# Small changes to a nanobody against a plasmid stabilization protein

The target is a plasmid stabilization protein from Actinomycetes. Residues are numbered sequentially along each chain as shown.

Target sequence: MRISFHPDVLKQLQRLARAELETALQLIIGLSHDPRPVNAKKLVGSQRDWRARFGQYRVVYSIDDVAGEVTVFNVAKRSDAYR

Starting nanobody: QVQLVESGGGLVQAGDSLRLSCAASGRTSDDYIYAWFRQAPGKEREFVAAIFVRFNFPYYADSVRGRFTISKDNAKNTVNLRMNSLKSEDTAIYYCAAVSVLRIGLFSSAADYKYWGQGTQVTVSS

Predicted structure:
């Protein structure tokens, strides 16, 4: 699968501490081999959108199986107020 | 436009080290992914290593992890591949490649890289 980044994701990645940045990039690269890893969940109400968690953060992405493409839309910290 | 020129290839013995350099010129930026690919006779071009320059983040093929190091030299504007513990199976033409992260791209797929060098031969004798 080809990986692409929404431009906002580059800025979001730059704000991460180094250890979290490396974890996020490894997870995203891994989506090229397995876009549906065991730690990922499909978003409610979407046919293509998924999320995968690492630590207190999540990666939100879409899968286009016909085009063979994964697009990463968001990398953000999960709110502790809802968990 | 980005232009890429590889150097540093040659003939070495198994177990030796070798350093390849890729000089980048033209409209370069920190928003490029640079990569090394290699092609042995009769084989498809295979991914070796890439660097996401903005994050100083290297990524390696399993076959070279722990032996090869990719880095960016900003002063010389080169992308370097230090190859340690060379094996006969590392014999290939090594190509430097680049693609902008502002475009849709992949780290390990040759088809997604836009700019290519002409290659430098590395031969490892046993």
């Amino acid at each position: 699968m080809r990986i692409s980044f929404h431009p906002d994701v580059l800025k979001q990645l730059q704000r991460l501490a180094r250890a979290e940045l490396e974890t996020a990039l490894q997870l995203i690269i891994g989506l090229s081999h397995d876009p549906r890893p065991v730690n990922a969940k499909k978003l409610v109400g979407s046919q293509r959108d998924w999320r995968a968690r690492f630590g207190q953060y999540r990666v939100v992405y879409s899968i286009d199986d016909v085009a063979g493409e994964v697009t990463v839309f968001n990398v953000a910290k999960r709110s502790d107020a809802y968990r | 436009q980005v232009q890429l020129v590889e150097s540093g290839g040659g003939l070495v013995q198994a177990g030796d080290s070798l350093r390849l350099s890729c000089a980048a010129s033209g409209r370069t930026s920190d928003d490029y992914i640079y990569a090394w690919f290699r092609q042995a006779p009769g084989k498809e071009r295979e991914f070796v290593a890439a660097i996401f320059v903005r994050f100083n983040f290297p990524y390696y093929a399993d076959s070279v992890r722990g032996r090869f190091t990719i880095s960016k030299d900003n002063a010389k504007n080169t992308v370097n591949l230090r190859m340690n513990s060379l094996k006969s199976e590392d014999t290939a033409i090594y190509y430097c490649a680049a693609v902008s992260v502002l475009r849709i791209g992949l780290f390990s797929s040759a088809a997604d890289y836009k700019y290519w060098g002409q290659g430098t031969q590395v031969t490892v004798s046993s």

Nobody has made or tested any of these binders; the structures are modelled, and every effect on binding is a prediction.

1. The starting nanobody is the first incumbent, the design to beat. What happens when its third binding loop, CDR3, takes two swaps, Leu106Arg and Asp112Tyr? The variant underperforms in silico, by a plain margin, and the incumbent stays. In the incumbent, Asp112 forms a salt bridge with the target's Arg2, while Leu106 only grazes target Arg2 and Ile3. The variant's own placement is not modelled reliably, so its new contacts can't be read. One likely factor is charge: tyrosine cannot replace the aspartate's negative charge, and Arg106 adds a positive one near target Arg2.

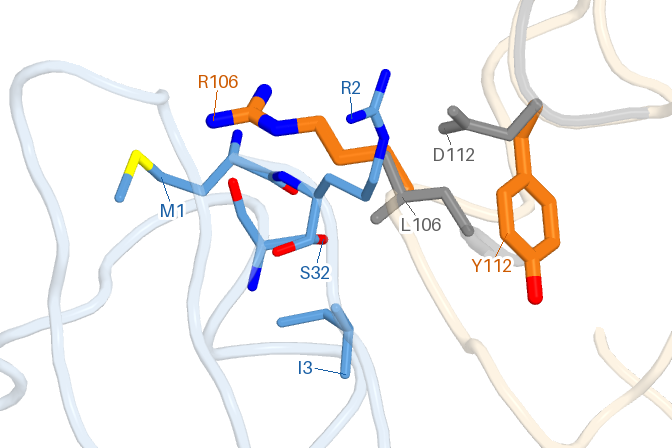
Leu106Arg and Asp112Tyr, laid onto the earlier design's pose, near target Arg2 and Ile3; old side chains are gray, new ones orange and target residues blue. These views use one predicted model apiece and draw its polar contacts as dashes; the text follows the consensus of the predictions, so the two can differ.

2. Staying in CDR3, how does the incumbent respond to Ile104Arg with Gly105Tyr? Computed binding is about level, so the swaps are not kept. Both residues had only light contact with the target's first strand. Now Arg104 reaches target Glu69 in a salt bridge and lies along target Arg2, while Tyr105 rests on target Ile3 and Phe5, its backbone hydrogen-bonded to that of Ile3. Opposite charges suit each other at Glu69, but the new contacts bring no predicted gain; perhaps they are offset by costs the contacts don't show.

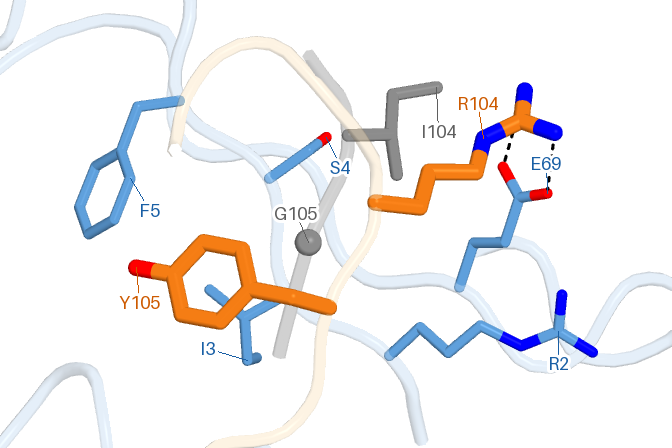
Ile104Arg and Gly105Tyr near target Arg2, Ile3, Phe5 and Glu69.

3. Would reshaping the greasy side chains of CDR3 matter, with Ile104Leu and Leu106Phe? The variant is predicted to bind far more weakly, and the incumbent remains. Ile104 and Leu106 both brush the target's first strand, around Arg2. All four side chains are hydrophobic, so lost greasiness is not an obvious cause. A change of shape, or the larger ring at 106, may be to blame, but the variant has no dependable modelled pose to confirm it.

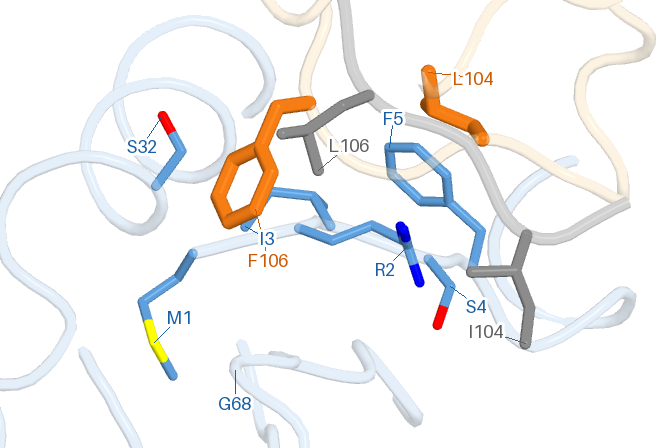
Ile104Leu and Leu106Phe, laid onto the earlier design's pose, near target Arg2, Ile3 and Ser4.

4. Now to the second binding loop, CDR2: what do Phe55Arg and Phe57Tyr do together? There is a large predicted loss, and neither swap is carried forward. Phe55 sits among the target's Leu10, Leu13, Gln14, Leu21 and Leu25, and its backbone hydrogen-bonds to Arg18. Phe57 lies against target Glu22, Leu25, Gln26 and Ile29. A charged arginine probably fits poorly among those leucines, though the pairing hides how much the tyrosine contributes, and the variant's placement is uncertain.

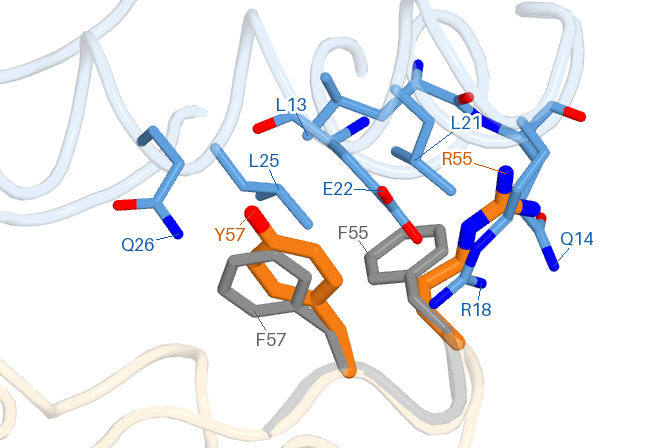
Phe55Arg and Phe57Tyr, laid onto the earlier design's pose, near target Leu13, Leu21, Leu25 and Gln26.

5. What if CDR2 is trimmed instead, by Phe52Ser and Phe57Gly? Computed binding falls sharply, and the incumbent holds its place. Phe52 rests on the target's Phe5, and Phe57 covers the helix residues around Leu25 and Ile29. Serine is small and polar, and glycine has no side chain, so the likely reason is lost hydrophobic surface. The model gives no dependable picture of what replaces it, or of which swap matters more.

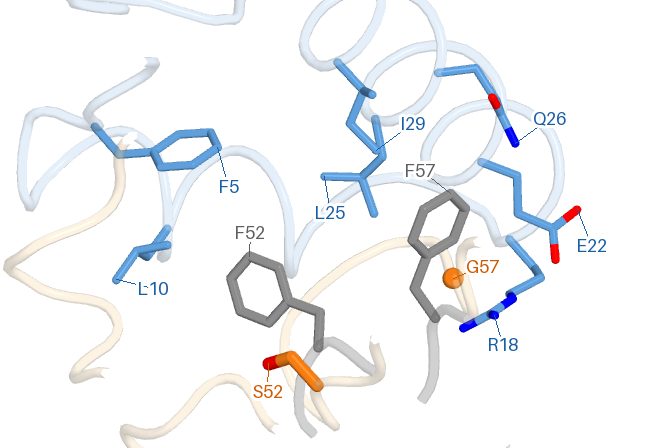
Phe52Ser and Phe57Gly, laid onto the earlier design's pose, near target Phe5, Leu25 and Ile29.

6. Could lysines serve in both loops, with Phe57Lys in CDR2 and Leu106Lys in CDR3? In silico the variant does far worse, and it is dropped. Phe57 gives up its aromatic ring beside the target's Leu25 and Ile29, while Leu106 had only a light touch on target Arg2 and Ile3. Lysine is a poor match for a greasy surface, and at 106 it places positive charge near Arg2; either may contribute. The pose is again too uncertain to show where the lysines go.

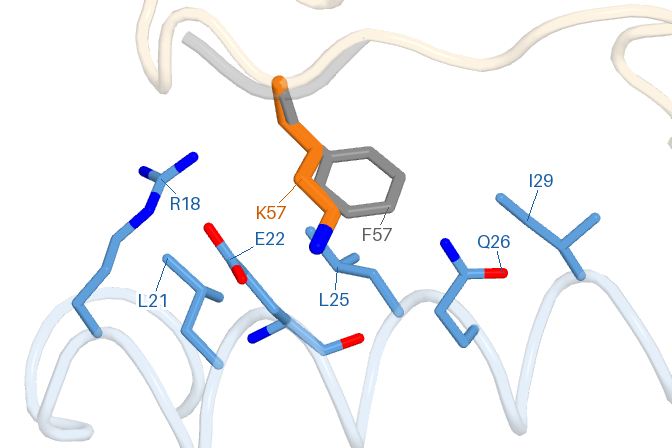
Phe57Lys, laid onto the earlier design's pose, near target Glu22, Leu25, Gln26 and Ile29.

7. How does the incumbent fare with Arg54Gln in CDR2 and Gly105Met in CDR3? About the same: no clear change is predicted, and the incumbent stays. Arg54 had a hydrogen bond to the target's Gln14, whereas Gln54 only skims Leu10 and Gln14. Met105 meanwhile rests on target Phe5 and pairs backbone to backbone with Ile3. The greasy contact gained may balance the polar one lost, though the pair cannot prove it.

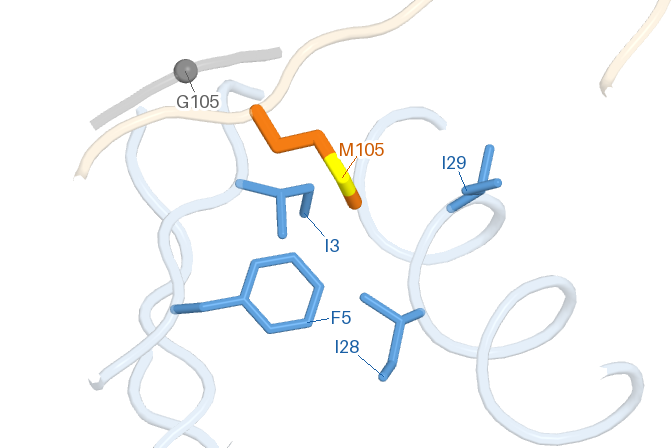
Gly105Met near target Ile3, Phe5 and Ile29.

8. What follows from Phe52Ile in CDR2 plus Leu106Ala in CDR3? The variant is predicted to strengthen binding, by a plain margin, and becomes the new incumbent. Neither swap builds an obvious contact: Ile52 leaves target Phe5 and lightly meets Leu25, and Ala106 just reaches Ile3. Elsewhere, the binder's Leu102 now lies against target Leu10. Smaller side chains may let CDR3 settle closer, but the contacts do not show which swap earns the gain.

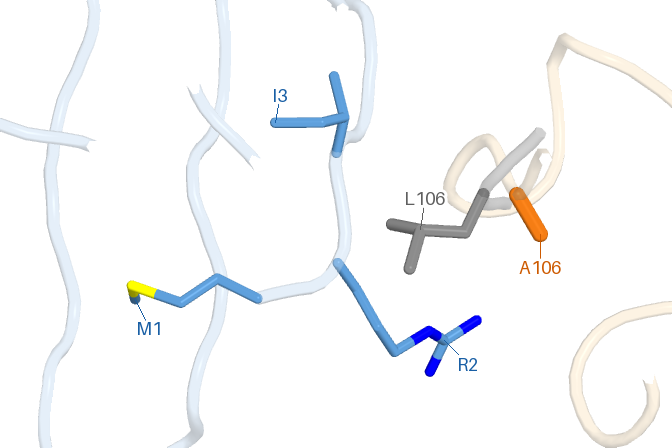
Leu106Ala near target Arg2 and Ile3.

9. With Ile52 and Ala106 in place, what do Gly105Pro and Asp112Phe do to CDR3? Computed binding goes down, plainly, so both are discarded. Asp112 gives up its salt bridge with the target's Arg2; Phe112 still lies against that arginine, but without a charge to offer. Gly105, which had grazed target Ile3, loses steady contact as proline. The missing negative charge is a plausible cause, with proline a possible accomplice.

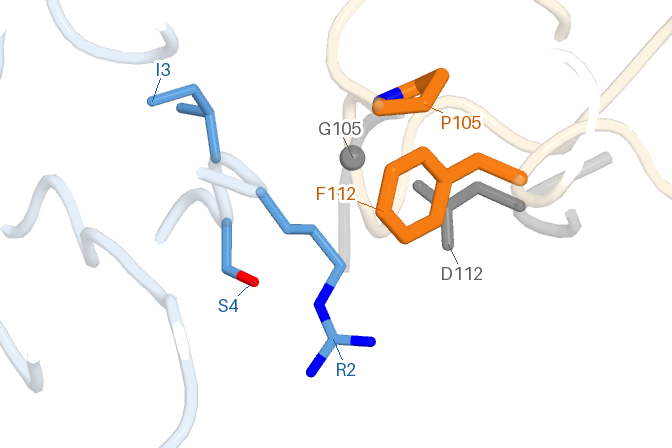
Gly105Pro and Asp112Phe near target Arg2, Ile3 and Ser4.

10. What is the effect of Tyr59Lys in CDR2 alongside Gly105Met in CDR3? A plain predicted loss, and the incumbent is unchanged. The contacts alone do not explain it: Lys59 still lies along the target's Ile29, as Tyr59 did, and Met105 gains a backbone hydrogen bond with Ile3. Lysine's charge beside a greasy isoleucine may be unfavorable, but the two swaps are not separated.

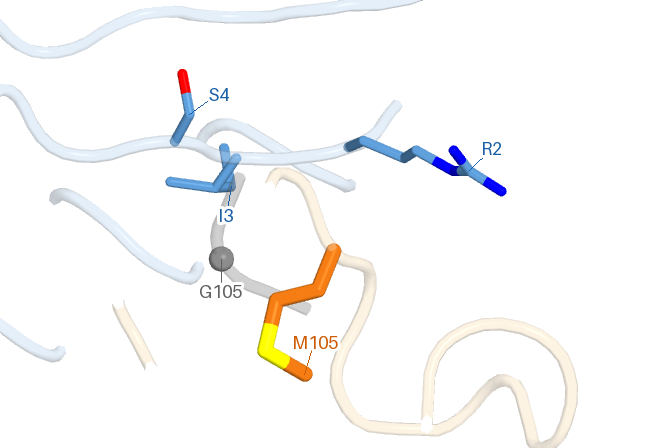
Gly105Met near target Arg2, Ile3 and Ser4.

11. Do Phe55Tyr and Tyr59Gln, both in CDR2, shift the balance? Hardly: the variant is predicted to bind about as well as the incumbent, which stays. Tyr55 keeps the ring among the target's leucines and the backbone hydrogen bond to Arg18, and its side chain adds a hydrogen bond to the backbone of Leu10. Gln59 still rests on target Ile29. Keeping an aromatic ring at 55 probably preserves most of what matters there, even if the extra bond yields no visible advantage.

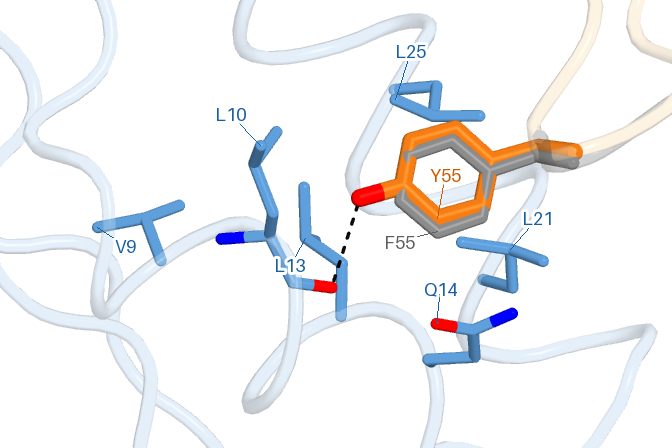
Phe55Tyr near target Leu10, Leu13, Leu21 and Leu25.

12. What becomes of CDR3 with Arg103Ser and Phe107Ile? The pair outperforms the incumbent in silico, plainly, and both swaps are carried forward. Arg103 had no steady contact, while Ser103 lightly meets the target's Ile3 and Ser4. Ile107 stays against target Ile29, as Phe107 did. Nearby, the binder's Leu102 gains a backbone hydrogen bond with Phe5, though Phe57 lets go of Ile29. Removing a bulky charge at 103 may help the loop sit along the strand, but credit belongs to the pair.

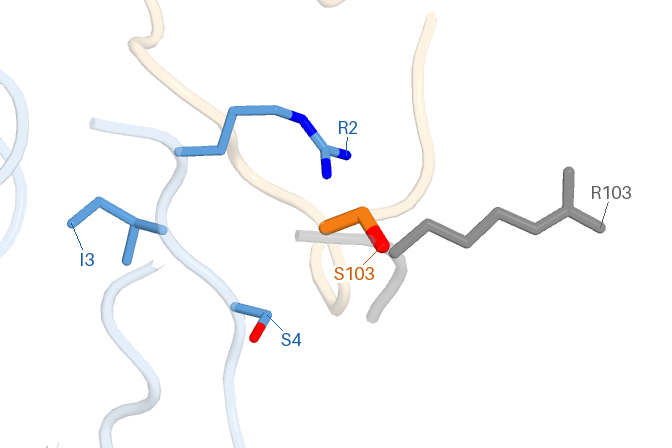
Arg103Ser near target Arg2, Ile3 and Ser4, with the old binder laid onto the new pose.

13. Next, how does CDR2 take Arg54Lys and Tyr59Gly? Badly: a large drop in computed binding, and the incumbent remains. Arg54 had lain against the target's Leu10 and Gln14 with a hydrogen bond to Gln14; Lys54 keeps only the contact with Leu10. Gly59 loses its hold on target Ile29 altogether. With no side chain at 59, lost contact surface is a reasonable suspect, although the missing hydrogen bond at 54 may share the blame.

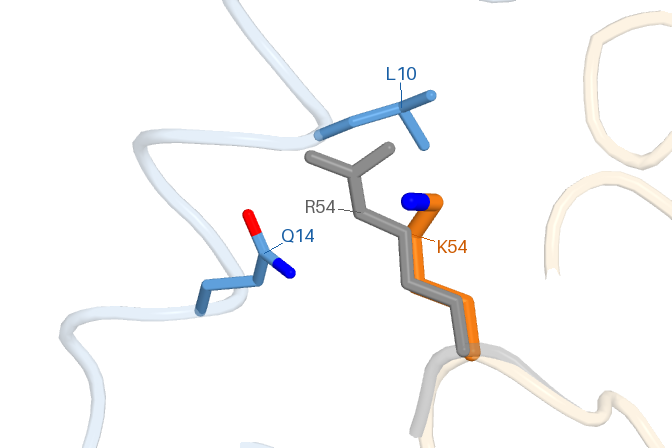
Arg54Lys near target Leu10 and Gln14.

14. What do Ile104Gly and Lys114Tyr do in CDR3? They are predicted to weaken binding greatly, and neither is kept. In the present incumbent, Ile104 rests on the target's Ile3 and Phe5 and pairs with Ile3 through its backbone; Lys114 has no steady contact. Glycine removes the greasy side chain, which probably hurts. The variant's pose is too unsure to show whether the backbone pairing survives, or what Tyr114 does.

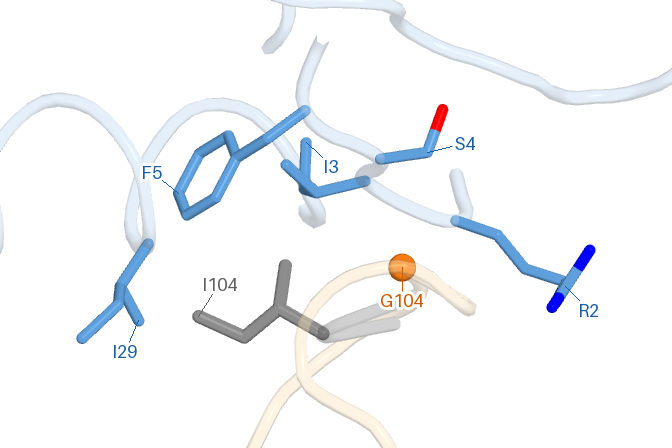
Ile104Gly, laid onto the earlier design's pose, near target Ile3, Phe5 and Ile29.

15. Position 52 changes again: what comes of Ile52Phe in CDR2 with Ser109Leu in CDR3? Computed binding goes up by a plain margin, and this variant takes over as the incumbent. Phe52 now lies against the target's Ile29, where Ile52 had only touched Leu25. Leu109, like Ser109, makes no steady contact. The larger aromatic side chain at 52 offers more greasy surface, a likely help, but any indirect effect of Leu109 remains unresolved.

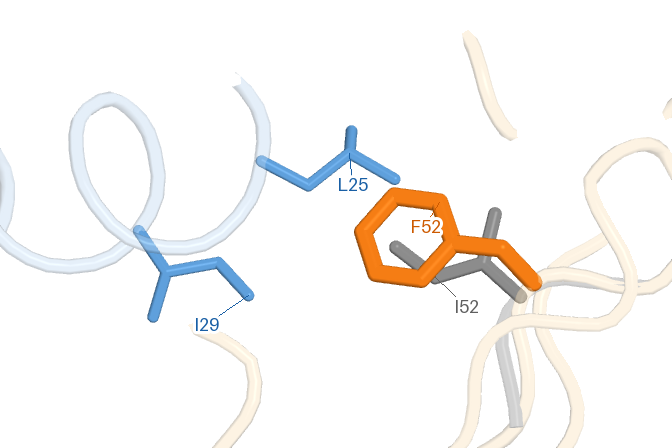
Ile52Phe near target Leu25 and Ile29.

16. How does this incumbent take Phe55Thr and Tyr59Phe in CDR2? It is far better off without them, according to the prediction, and stays as it is. Phe55 still sits among the target's Leu10, Leu13, Leu21 and Leu25, and Tyr59 against Ile29. Threonine is smaller, more polar and lacks a ring, so it probably fills that greasy site poorly. No reliable pose shows what Phe59 adds or costs.

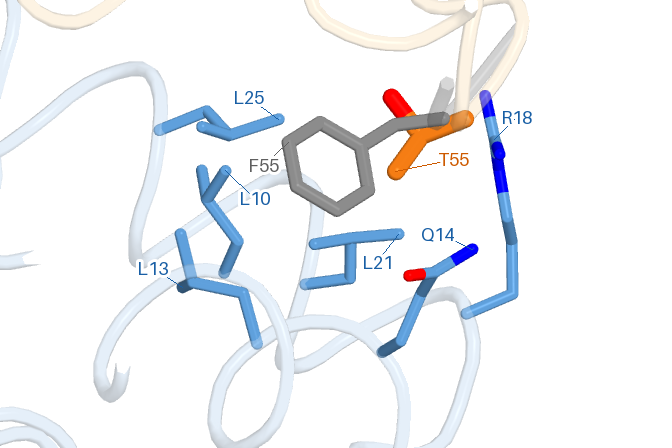
Phe55Thr, laid onto the earlier design's pose, near target Leu10, Leu13, Leu21 and Leu25.

17. And if position 55 stays greasy, with Phe55Leu in CDR2 and Gly105Asp in CDR3? The variant underperforms heavily in silico, leaving the incumbent in place. Leucine is hydrophobic but has no aromatic ring to set among the target's leucines. Gly105 had paired its backbone with target Ile3, and aspartate brings a charge there. Either change could be responsible, and the modelled placement is too uncertain to decide.

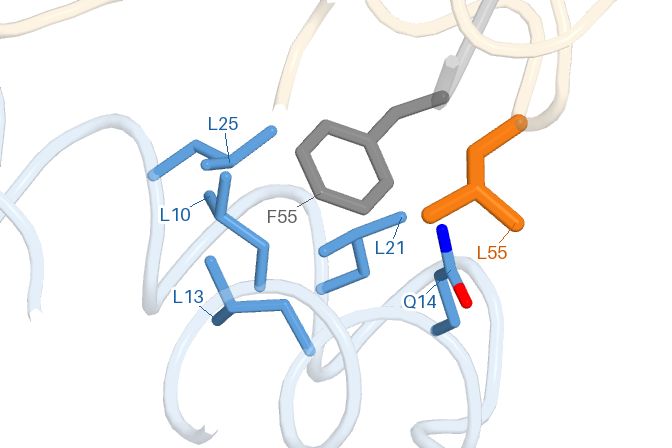
Phe55Leu near target Leu10, Leu13, Leu21 and Leu25.

The overall best is therefore the variant with Ile52Phe and Ser109Leu. Compared with the starting nanobody, it carries Arg103Ser, Leu106Ala, Phe107Ile and Ser109Leu, with Phe52 restored. Its predicted gain over the start is large, and its modelled interface is confident.

Final nanobody: QVQLVESGGGLVQAGDSLRLSCAASGRTSDDYIYAWFRQAPGKEREFVAAIFVRFNFPYYADSVRGRFTISKDNAKNTVNLRMNSLKSEDTAIYYCAAVSVLSIGAISLAADYKYWGQGTQVTVSS

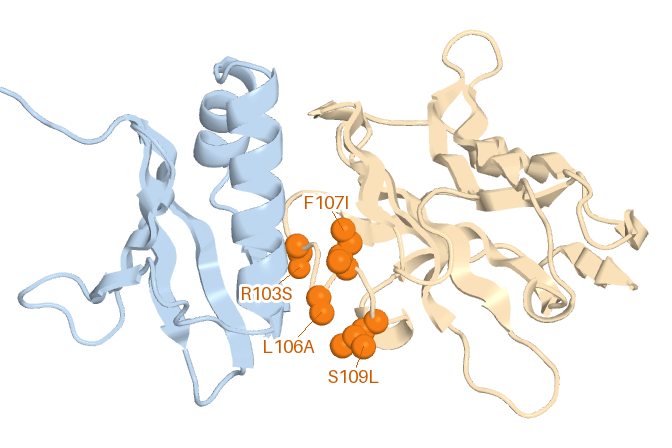
The whole final complex, with the target pale blue, the binder pale orange and the side chains that differ from the start shown as orange spheres.

What does this target want from a binder? Above all, the predictions favor an aromatic side chain at 55, set among target Leu10, Leu13, Leu21 and Leu25. Phenylalanine or tyrosine serves; arginine, threonine and leucine all appear in heavily losing pairs. Phenylalanine is also favored at 57, where tyrosine, glycine and lysine each share a large loss, and at 52, though isoleucine there once joined a winning pair.

At 54, arginine or glutamine looks acceptable beside target Gln14, while lysine is doubtful. Position 59 is harder to read: tyrosine and glutamine hold up, lysine and glycine accompany losses, and so does phenylalanine, alongside a risky swap at 55.

In CDR3, the predictions favor isoleucine at 104 against target Ile3 and Phe5, with leucine and glycine best avoided; arginine was tolerated in the starting design. Leu102, never varied, supports the same edge. Glycine suits 105, where proline and aspartate occur only in losing pairs and methionine gives mixed results. A small alanine is favored at 106 over arginine, lysine or phenylalanine, and isoleucine works at 107 against target Ile29. Aspartate is the safer choice at 112, facing the positive charge of target Arg2. Serine at 103 and leucine at 109 belong to winning pairs, but their separate worth is unknown.